# Antibody Fv variants against an Eggerthellaceae toxin

The antibody covered a surface of the Eggerthellaceae toxin formed by the N-terminal segment, one face of a helix, and several strands with their connecting loops. Acidic and hydrophobic side chains lay close together across this patch. All structures and changes in binding described here came from computation, and none was measured.

Target sequence: MDDIIVHPHSLKHGLTKEDVAYAWNNFARKRPRGDDYWVALGFDGKGREVELVAAVLADGTLLLIHAKTPATKKFKKELGYGRR

Starting design: VH: QVQLVESGGGVVRPGRSLRLSCAASGFTKNNDPMNWVRQAPGKGLEWVAYINDDGSKKYYRDSVKGRFTISRDDSKNTLYLQMNSLRTEDTAVYYCARRYKERPPGRYYAERKVVWGLGTTVTVSS VL: DIVMTQSPLSLSVTPGEPASISCRSSQSVVKSYGVNLLDWYLQKPGHSPQLLIYLADTRASGVPDRFSGSGSGTEYTLKISRVEAEDVGVYYCMQILQHPLTFGQGTKLEIK

Computed backbone of the complex, before any changes:
């Protein structure tokens, strides 16, 4: 379980702070995006798919900066779902 | 409850040495970055030194570089500042500060926390 | 070194009125995705400093919602919507982007 800090930018799409943190800790798949980010697909407490992006700060702090439901097909493709 | 307590301050003549300690209690982890910050009488806050979580990186303000050494002993939950060749301009209250993360009960997210000690006074006078 | 410049350096406010404190950095303290690496502290008389705002706009736990932070890049603001007697003290901004860590000069807030 990661101790993640929720940045307000992750709440712009109507999810609550608790929803986005829950989804991060219940991810189905997570991959690095470059050196400074993680992308993930998680689930909220209602079983909805949530796309997630976290920044990795210089001190190793994970900062959740983006969360949206439903997850887009483009985002799921980045995580390797569908066409390989 | 988390707490930081500084000790080792005192009144000394210029050129002498002091060693400050900062004892931590109530933390479940010992691997957070730590800082020394000082405040001269009637003046603002001034950063002095930084040590990262494993002690591999240390930084000092220019006016103390070569004279002060920051260190940590995580087995004792203690931060140190060895102050050599003290000068009158080093006179200040010295605080230690710890930046950490804490998850509120029943939550899945963490919050940024910073705790400061109460300070220990260093007076350098002839 | 990143120089942090606060204004005003002191202010006197009638209780119940708003207050605004500015902090300017000599260079950007922004990290990727608009993450502003700037803290605000309050030092009440006779006490050690306490964290008020982190990441420029996020209120620390237990801090009343009359405190708010804003800004990006090189310009940051702390606002108090309605000043109370307990808000007296010296306010400091501090950048945490790079070493040496640097504070502003402080802004002393007093009650009129």
């Amino acid at each position: 379980m990661d101790d993640i800090i929720v940045h307000p930018h992750s709440l712009k799409h109507g999810l609550t702070k608790e929803d986005v943190a829950y989804a991060w800790n219940n991810f189905a798949r997570k991959r690095p995006r470059g050196d400074d980010y993680w992308v993930a697909l998680g689930f909220d407490g209602k079983g909805r798919e949530v796309e997630l992006v976290a920044a990795v700060l210089a001190d190793g702090t994970l900062l959740l900066i983006h969360a949206k439901t439903p997850a887009t097909k483009k985002f799921k493709k980045e995580l390797g779902y569908g066409r390989r | 409850q988390v707490q930081l307590v500084e000790s080792g301050g005192g009144v000394v003549r210029p050129g002498r040495s002091l060693r400050l300690s900062c004892a931590a209690s109530g933390f479940t982890k010992n691997n957070d970055p730590m800082n020394w910050v000082r405040q001269a009488p009637g003046k603002g806050l001034e950063w002095v030194a930084y040590i990262n979580d494993d002690g591999s990186k240390k930084y000092y303000r220019d006016s103390v570089k070569g004279r002060f050494t920051i260190s940590r002993d995580d087995s004792k939950n203690t931060l140190y500042l060895q102050m050599n060749s003290l000068r009158t301009e080093d006179t200040a209250v010295y605080y230690c500060a710890r930046r950490y993360k804490e998850r509120p009960p029943g939550r899945y997210y963490a919050e940024r926390k910073v705790v400061w000690g109460l300070g220990t006074t260093v007076t350098v006078s002839s | 070194d990143i120089v942090m410049t606060q204004s005003p350096l002191s202010l006197s406010v009638t209780p119940g009125e708003p207050a605004s404190i500015s902090c300017r950095s000599s260079q950007s303290v922004v990290k990727s995705y608009g993450v502003n690496l700037l803290d605000w502290y309050l030092q009440k008389p006779g006490h050690s400093p306490q964290l008020l705002i982190y990441l420029a706009d996020t209120r620390a736990s237990g801090v009343p919602d009359r405190f708010s932070g804003s800004g990006s890049g090189t310009e940051y603001t702390l606002k108090i919507s309605r000043v109370e007697a307990e808000d007296v003290g010296v306010y400091y901004c501090m950048q945490i982007l790079q070493h040496p860590l640097t504070f502003g000069q402080g802004t002393k807030l007093e009650i009129k």

Residues are numbered sequentially along each chain, not by an antibody scheme. Binder residues carry the prefix VH or VL, and residues without one belong to the target. The starting design served as the first running best.

## 1. VH R103K

VH R103, in CDR-H3, lay against M1 and formed a salt bridge with D3. The VH R103K mutant was expected to bind about as well as the running best. Lysine kept the salt bridge but left M1, which suggested that the M1 contact mattered little. The edit was not kept.

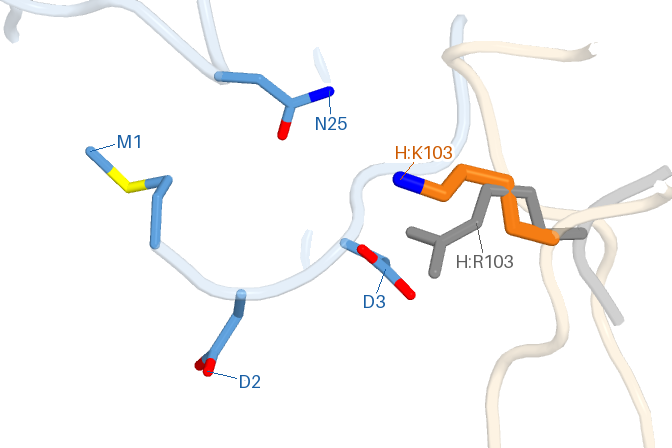
VH R103K beside target M1, D2 and D3, with the old side chain in gray, the new one in orange and target residues in blue. These views use one predicted model apiece and draw its polar contacts as dashes; the text goes by what most predictions agree on, which may be fewer bonds.

## 2. VH A110F

VH A110, in CDR-H3, touched D3 and made a backbone-to-backbone hydrogen bond with I4. Built from the running best, the VH A110F variant was predicted to be the weaker binder and was dropped. Phenylalanine preserved those contacts, but hydrogen bonds from VH K101 to the D3 backbone and from VH R112 to T61 disappeared. The ring may have pushed the surrounding loop out of place.

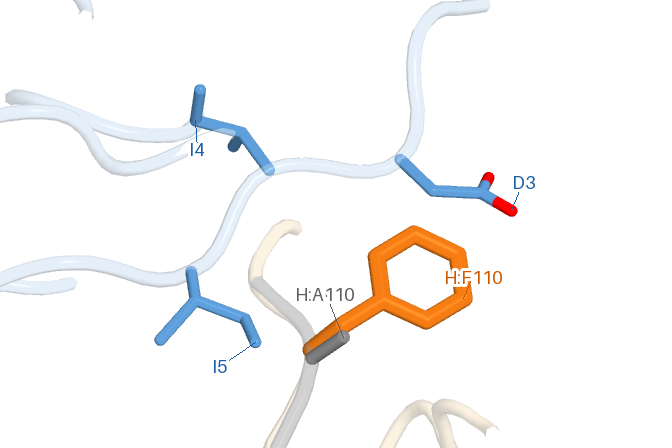
VH A110F beside target D3, I4 and I5.

## 3. VH Y109W

VH Y109, in CDR-H3, rested on helix residues K17 and A21. In the modelled complex, VH Y109W was an affinity-neutral change and was not kept. The larger ring also reached E18, while VH Y108 lost its backbone hydrogen bond to that residue, so gain and loss may have cancelled.

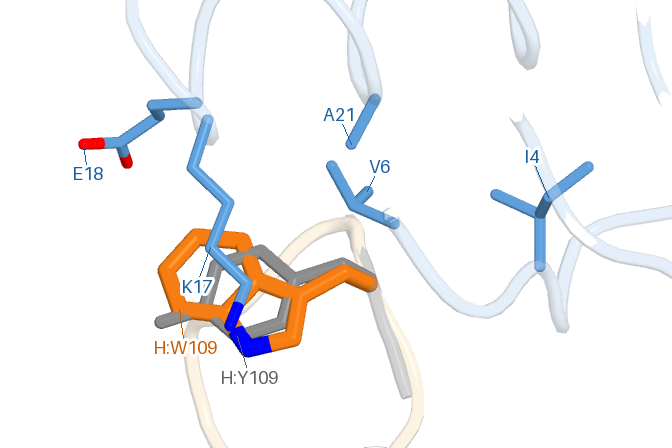
VH Y109W beside target K17, E18 and A21.

## 4. VL S32M+Y33F

In CDR-L1, VL S32 touched Y37, while VL Y33 lay against Y37 and I65 and hydrogen-bonded to target R33. The variant's predicted affinity was maintained, and neither edit was retained. Methionine contacted Y37 and I65, and phenylalanine contacted H9 and I65. New hydrophobic packing perhaps made up for the lost bond to R33.

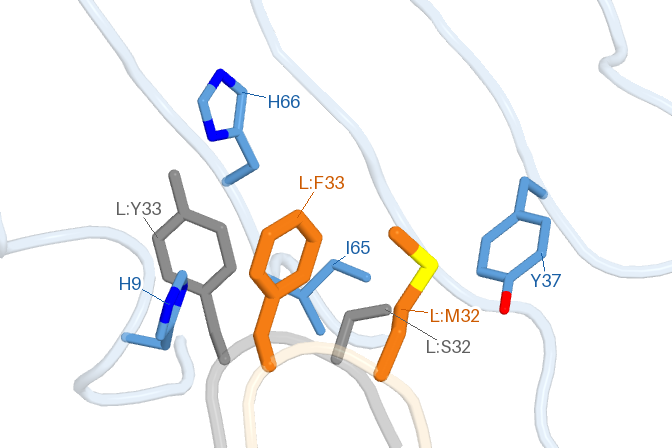
VL S32M+Y33F near target H9, Y37 and I65, with the old binder superimposed on the new pose.

## 5. VH Y108W+A110L

VH Y108, in CDR-H3, covered M1, E18, A21 and Y22, and its backbone hydrogen-bonded to E18 and N25. VH A110 touched D3 and paired with the I4 backbone. The double mutant was expected to bind less avidly than the running best and was discarded.

Tryptophan kept the helix packing, but the backbone bonds to N25 and I4 were lost. Crowding at VH position 110 would agree with variant 2, although neither edit was tested alone.

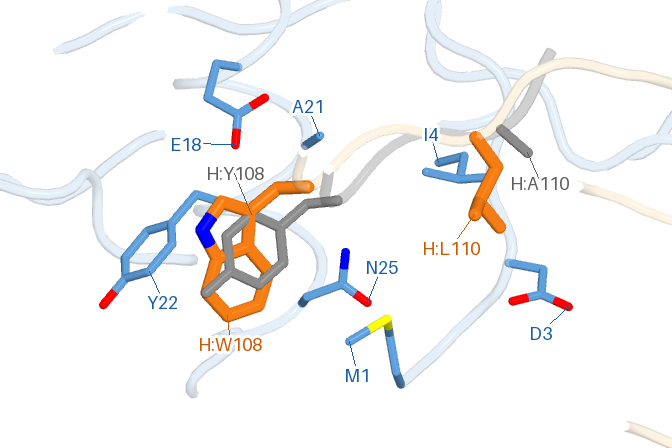
VH Y108W+A110L beside target D3, I4, E18, A21, Y22 and N25.

## 6. VH A110W + VL V35K

VH A110 sat beside D3 and I4, and VL V35, in CDR-L1, leaned on L63. This variant was predicted to be a far weaker binder than the running best and was dropped. The complex could not be modelled reliably, so its contacts offered no explanation. A bulky ring at the backbone pairing, a charge next to a hydrophobic strand residue, or both could have been responsible.

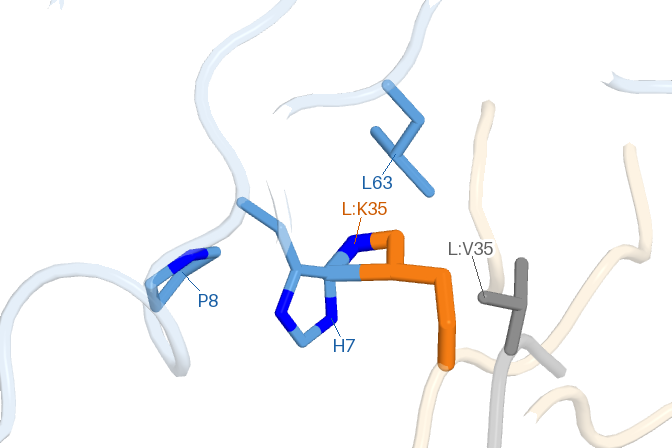
VL V35K beside target H7, P8 and L63.

## 7. VL K31Y

VL K31, in CDR-L1, touched strand residue L57. VL K31Y was computed to be an affinity-neutral change and was set aside. Tyrosine spread across Y37, A55 and L57, but the broader coverage apparently added little.

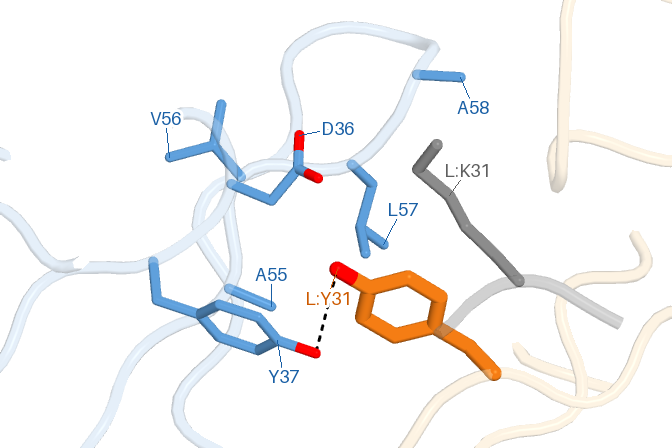
VL K31Y beside target Y37, A55 and L57.

## 8. VH Y108M

The VH Y108 ring spanned M1 and helix residues E18, A21 and Y22. With methionine in its place, predicted affinity held steady, and the running best was unchanged. Methionine kept the helix packing and the backbone bond to E18, but lost M1 and the bond to N25. A flexible hydrophobic chain seemed an adequate substitute for the ring.

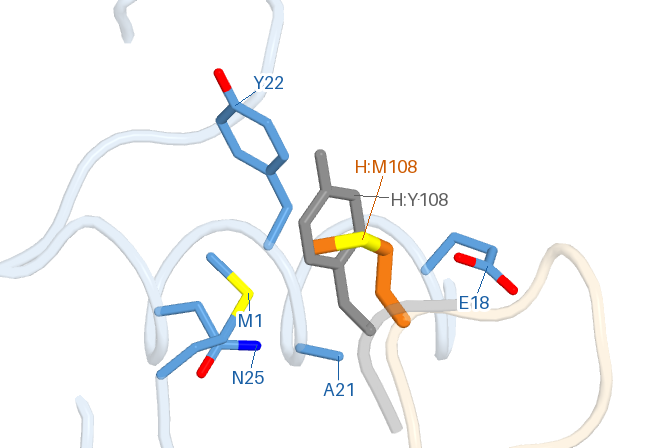
VH Y108M beside target M1, E18, A21, Y22 and N25.

## 9. VH R103S

VH R103 paired its charge with D3 and touched M1. The VH R103S mutant was expected to bind much as the running best did and was not kept. Serine hydrogen-bonded to D3, suggesting that a neutral polar contact could replace the salt bridge.

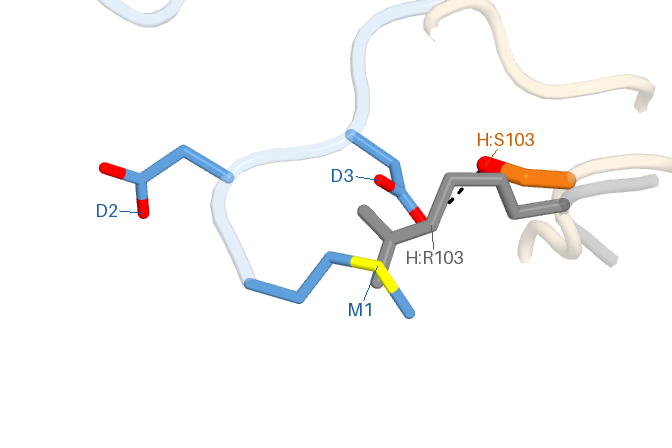
VH R103S beside target M1, D2 and D3.

## 10. VH Y108L

VH Y108 lay across M1, E18, A21 and Y22. The VH Y108L variant was predicted to be neither stronger nor weaker than the running best, so tyrosine stayed. Leucine packed only against A21 and Y22 and kept the backbone bond to N25. Together with variant 8, this suggested that covering A21 and Y22 was enough.

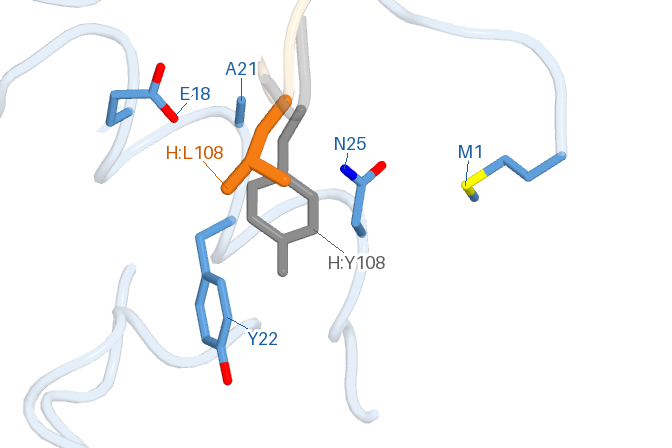
VH Y108L beside target M1, E18, A21, Y22 and N25.

## 11. VH R103Q + VL Y54L

VH R103 contacted M1 and D3, while the framework residue VL Y54 only grazed I5. Together, the edits were computed to reduce affinity and were discarded. The binder's placement was too uncertain for contacts to be read. The tolerance of lysine and serine at VH position 103 cast suspicion on VL Y54L, but no variant isolated it.

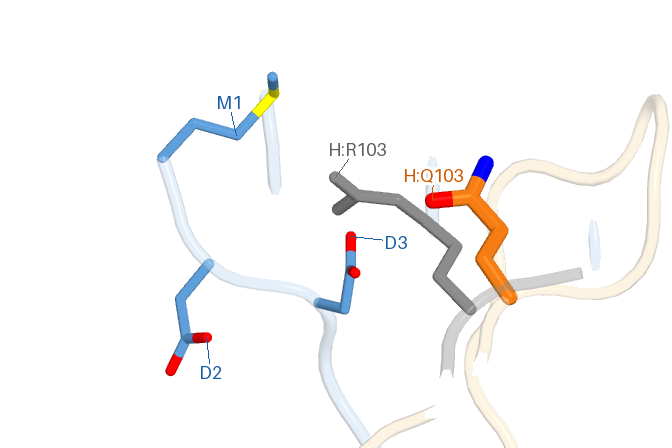
VH R103Q beside target M1, D2 and D3.

## 12. VL S32W

The small VL S32 side chain touched Y37. The VL S32W variant's predicted affinity was about unchanged, and serine stayed. Tryptophan hydrogen-bonded to Y37 and covered Y37, A55, L57 and I65. However, VL K31 left L57 and VL Y33 left I65, so the ring may largely have taken over its neighbours' work.

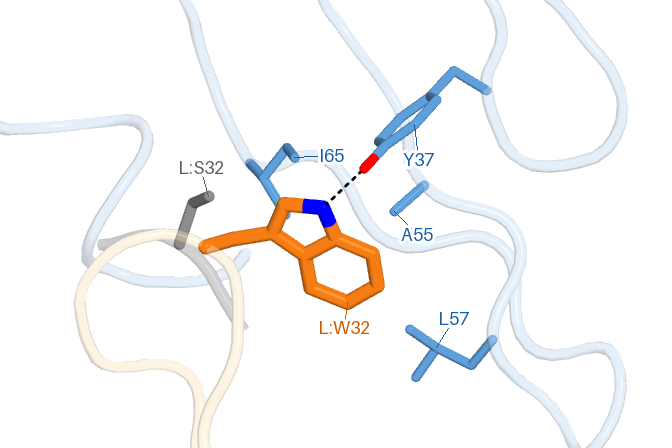
VL S32W near target Y37, A55, L57 and I65, with the old binder superimposed on the new pose.

## 13. VH R99L

VH R99, at the base of CDR-H3, had no consistent contact with the target. The VH R99L mutant was expected to bind more avidly and became the running best.

Leucine packed against D59 and T61, and nearby VH Y50 gained contact with G60. Among other shifts, VL V35 left L63. A compact hydrophobic side chain probably fitted this target turn better than the long, charged arginine, which had formed no steady salt bridge with it.

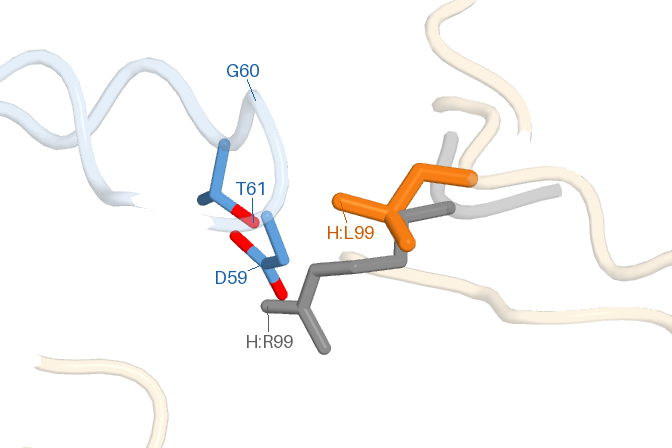
VH R99L near target D59, G60 and T61, with the old binder superimposed on the new pose.

## 14. VH Y50H + VL V35A

In the new running best, VH Y50 of CDR-H2 lay against D59 and G60, and VL V35 touched H7 and I65. The variant built from it was predicted to be the stronger binder, and both edits were carried forward.

Histidine retained only D59, and alanine only H7, so the contacts did not explain the gain. Smaller side chains may have eased crowding, but neither edit could be credited separately.

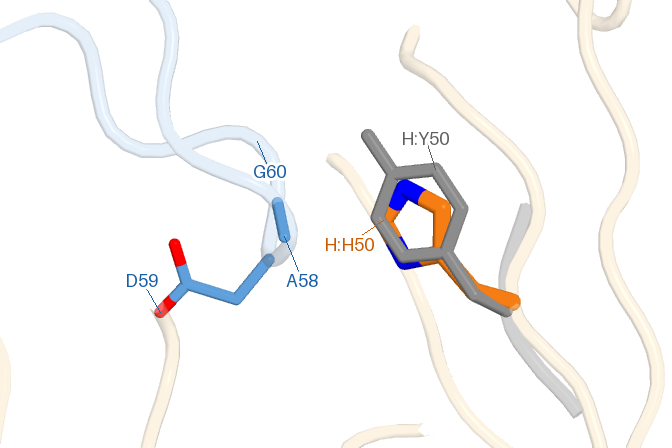
VH Y50H beside target A58, D59 and G60.

## 15. VH R103Y

By this stage, VH R103 only brushed M1, D3 and N25. In the modelled complex, VH R103Y was an affinity-neutral change and was not adopted. Tyrosine lay against D3 and hydrogen-bonded to it, again suggesting that quite different donors could serve here.

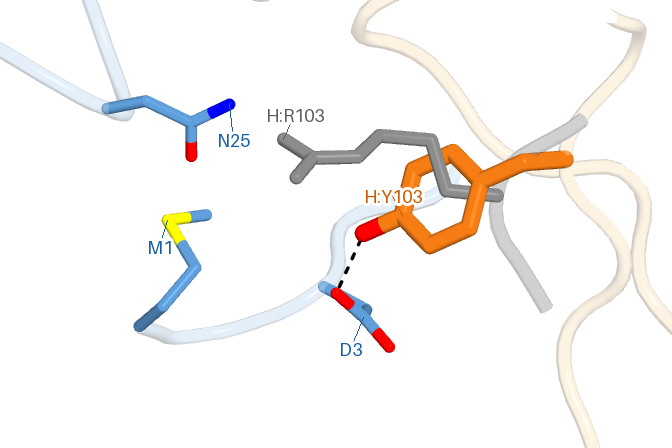
VH R103Y beside target M1, D3 and N25.

## 16. VH R112K

VH R112, in CDR-H3, rested on I5, formed a salt bridge with D59 and hydrogen-bonded to T61. The VH R112K variant's predicted affinity increased greatly, and it became the running best.

Lysine kept the same partners, so its own contacts did not account for the gain. Elsewhere, VH K57 gained a salt bridge and a hydrogen bond with D35, and VH K101 reached I4, while some CDR-H3 contacts with D3 and N25 were lost. The smaller charged group may have let the binder settle differently.

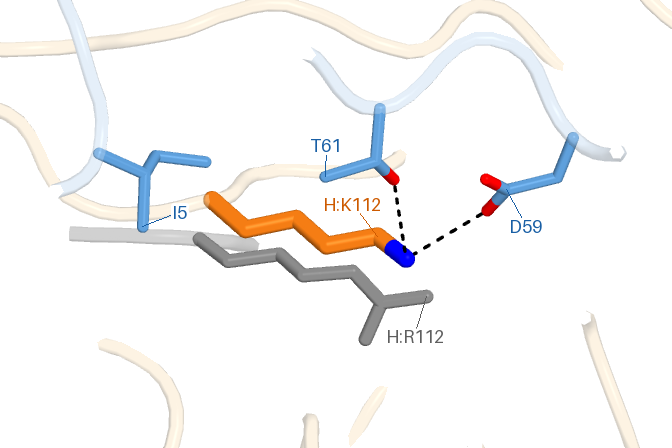
VH R112K beside target I5, D59 and T61.

## 17. VL H99M

VL H99, in CDR-L3, touched A58 and hydrogen-bonded to its backbone. The VL H99M mutant was expected to bind about as avidly as the running best and was not kept. Methionine scarcely reached A58, while VH Y108 regained its backbone bond to N25. Either the histidine contact was worth little or changes elsewhere offset its loss.

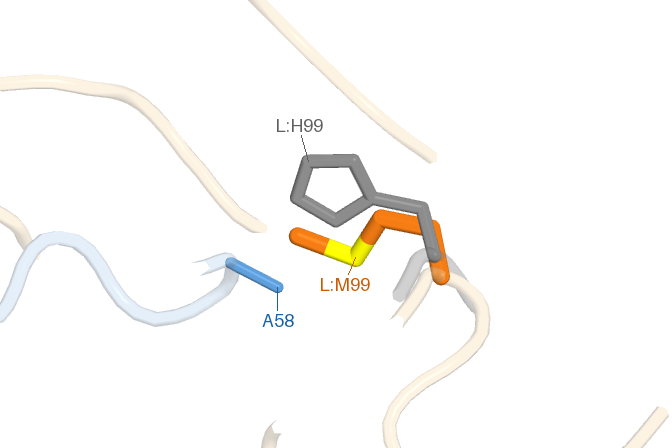
VL H99M beside target A58.

## The final design

The overall best was variant 16, which carried VH Y50H+R99L+R112K and VL V35A. It was predicted to bind far more strongly than the starting design, and its interface was modelled with confidence.

Final sequence: VH: QVQLVESGGGVVRPGRSLRLSCAASGFTKNNDPMNWVRQAPGKGLEWVAHINDDGSKKYYRDSVKGRFTISRDDSKNTLYLQMNSLRTEDTAVYYCARLYKERPPGRYYAEKKVVWGLGTTVTVSS VL: DIVMTQSPLSLSVTPGEPASISCRSSQSVVKSYGANLLDWYLQKPGHSPQLLIYLADTRASGVPDRFSGSGSGTEYTLKISRVEAEDVGVYYCMQILQHPLTFGQGTKLEIK

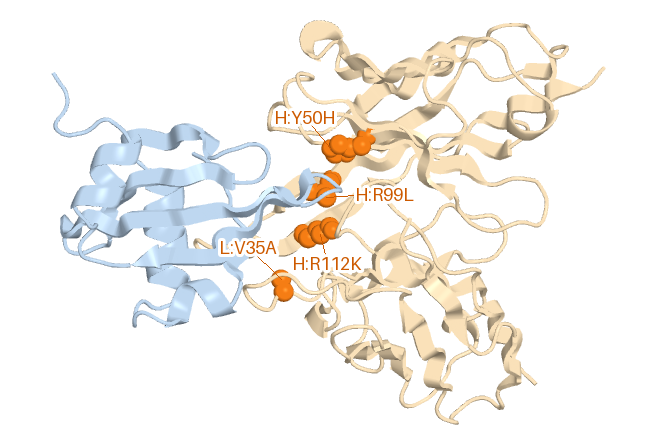
The whole final complex, with the target in pale blue, the binder in pale orange and side chains that differ from the start as orange spheres.

## What this target wants from a binder

The predictions favored a close fit around the target turn from A58 to T61. Leucine at VH position 99 supplied hydrophobic packing, and lysine at VH position 112 served better than arginine as the partner for D59. VL I96, VL H99 and VL L101 lined the same turn. The smaller VH H50 and VL A35 were favored as a pair.

At the target's N-terminus, the predictions favored alanine at VH position 110, with its backbone bonded to I4. VH position 103 accepted charged or neutral hydrogen-bond donors facing D3. On the helix, aromatic and aliphatic side chains at VH position 108 served about equally to cover A21 and Y22.

The clearest thing to avoid was bulk at VH position 110, since every variant carrying it had lower predicted affinity. VL V35K and VL Y54L also warranted caution, though each appeared only alongside another edit. Larger CDR-L1 side chains over Y37, A55, L57 and I65 were tolerated but brought no predicted gain.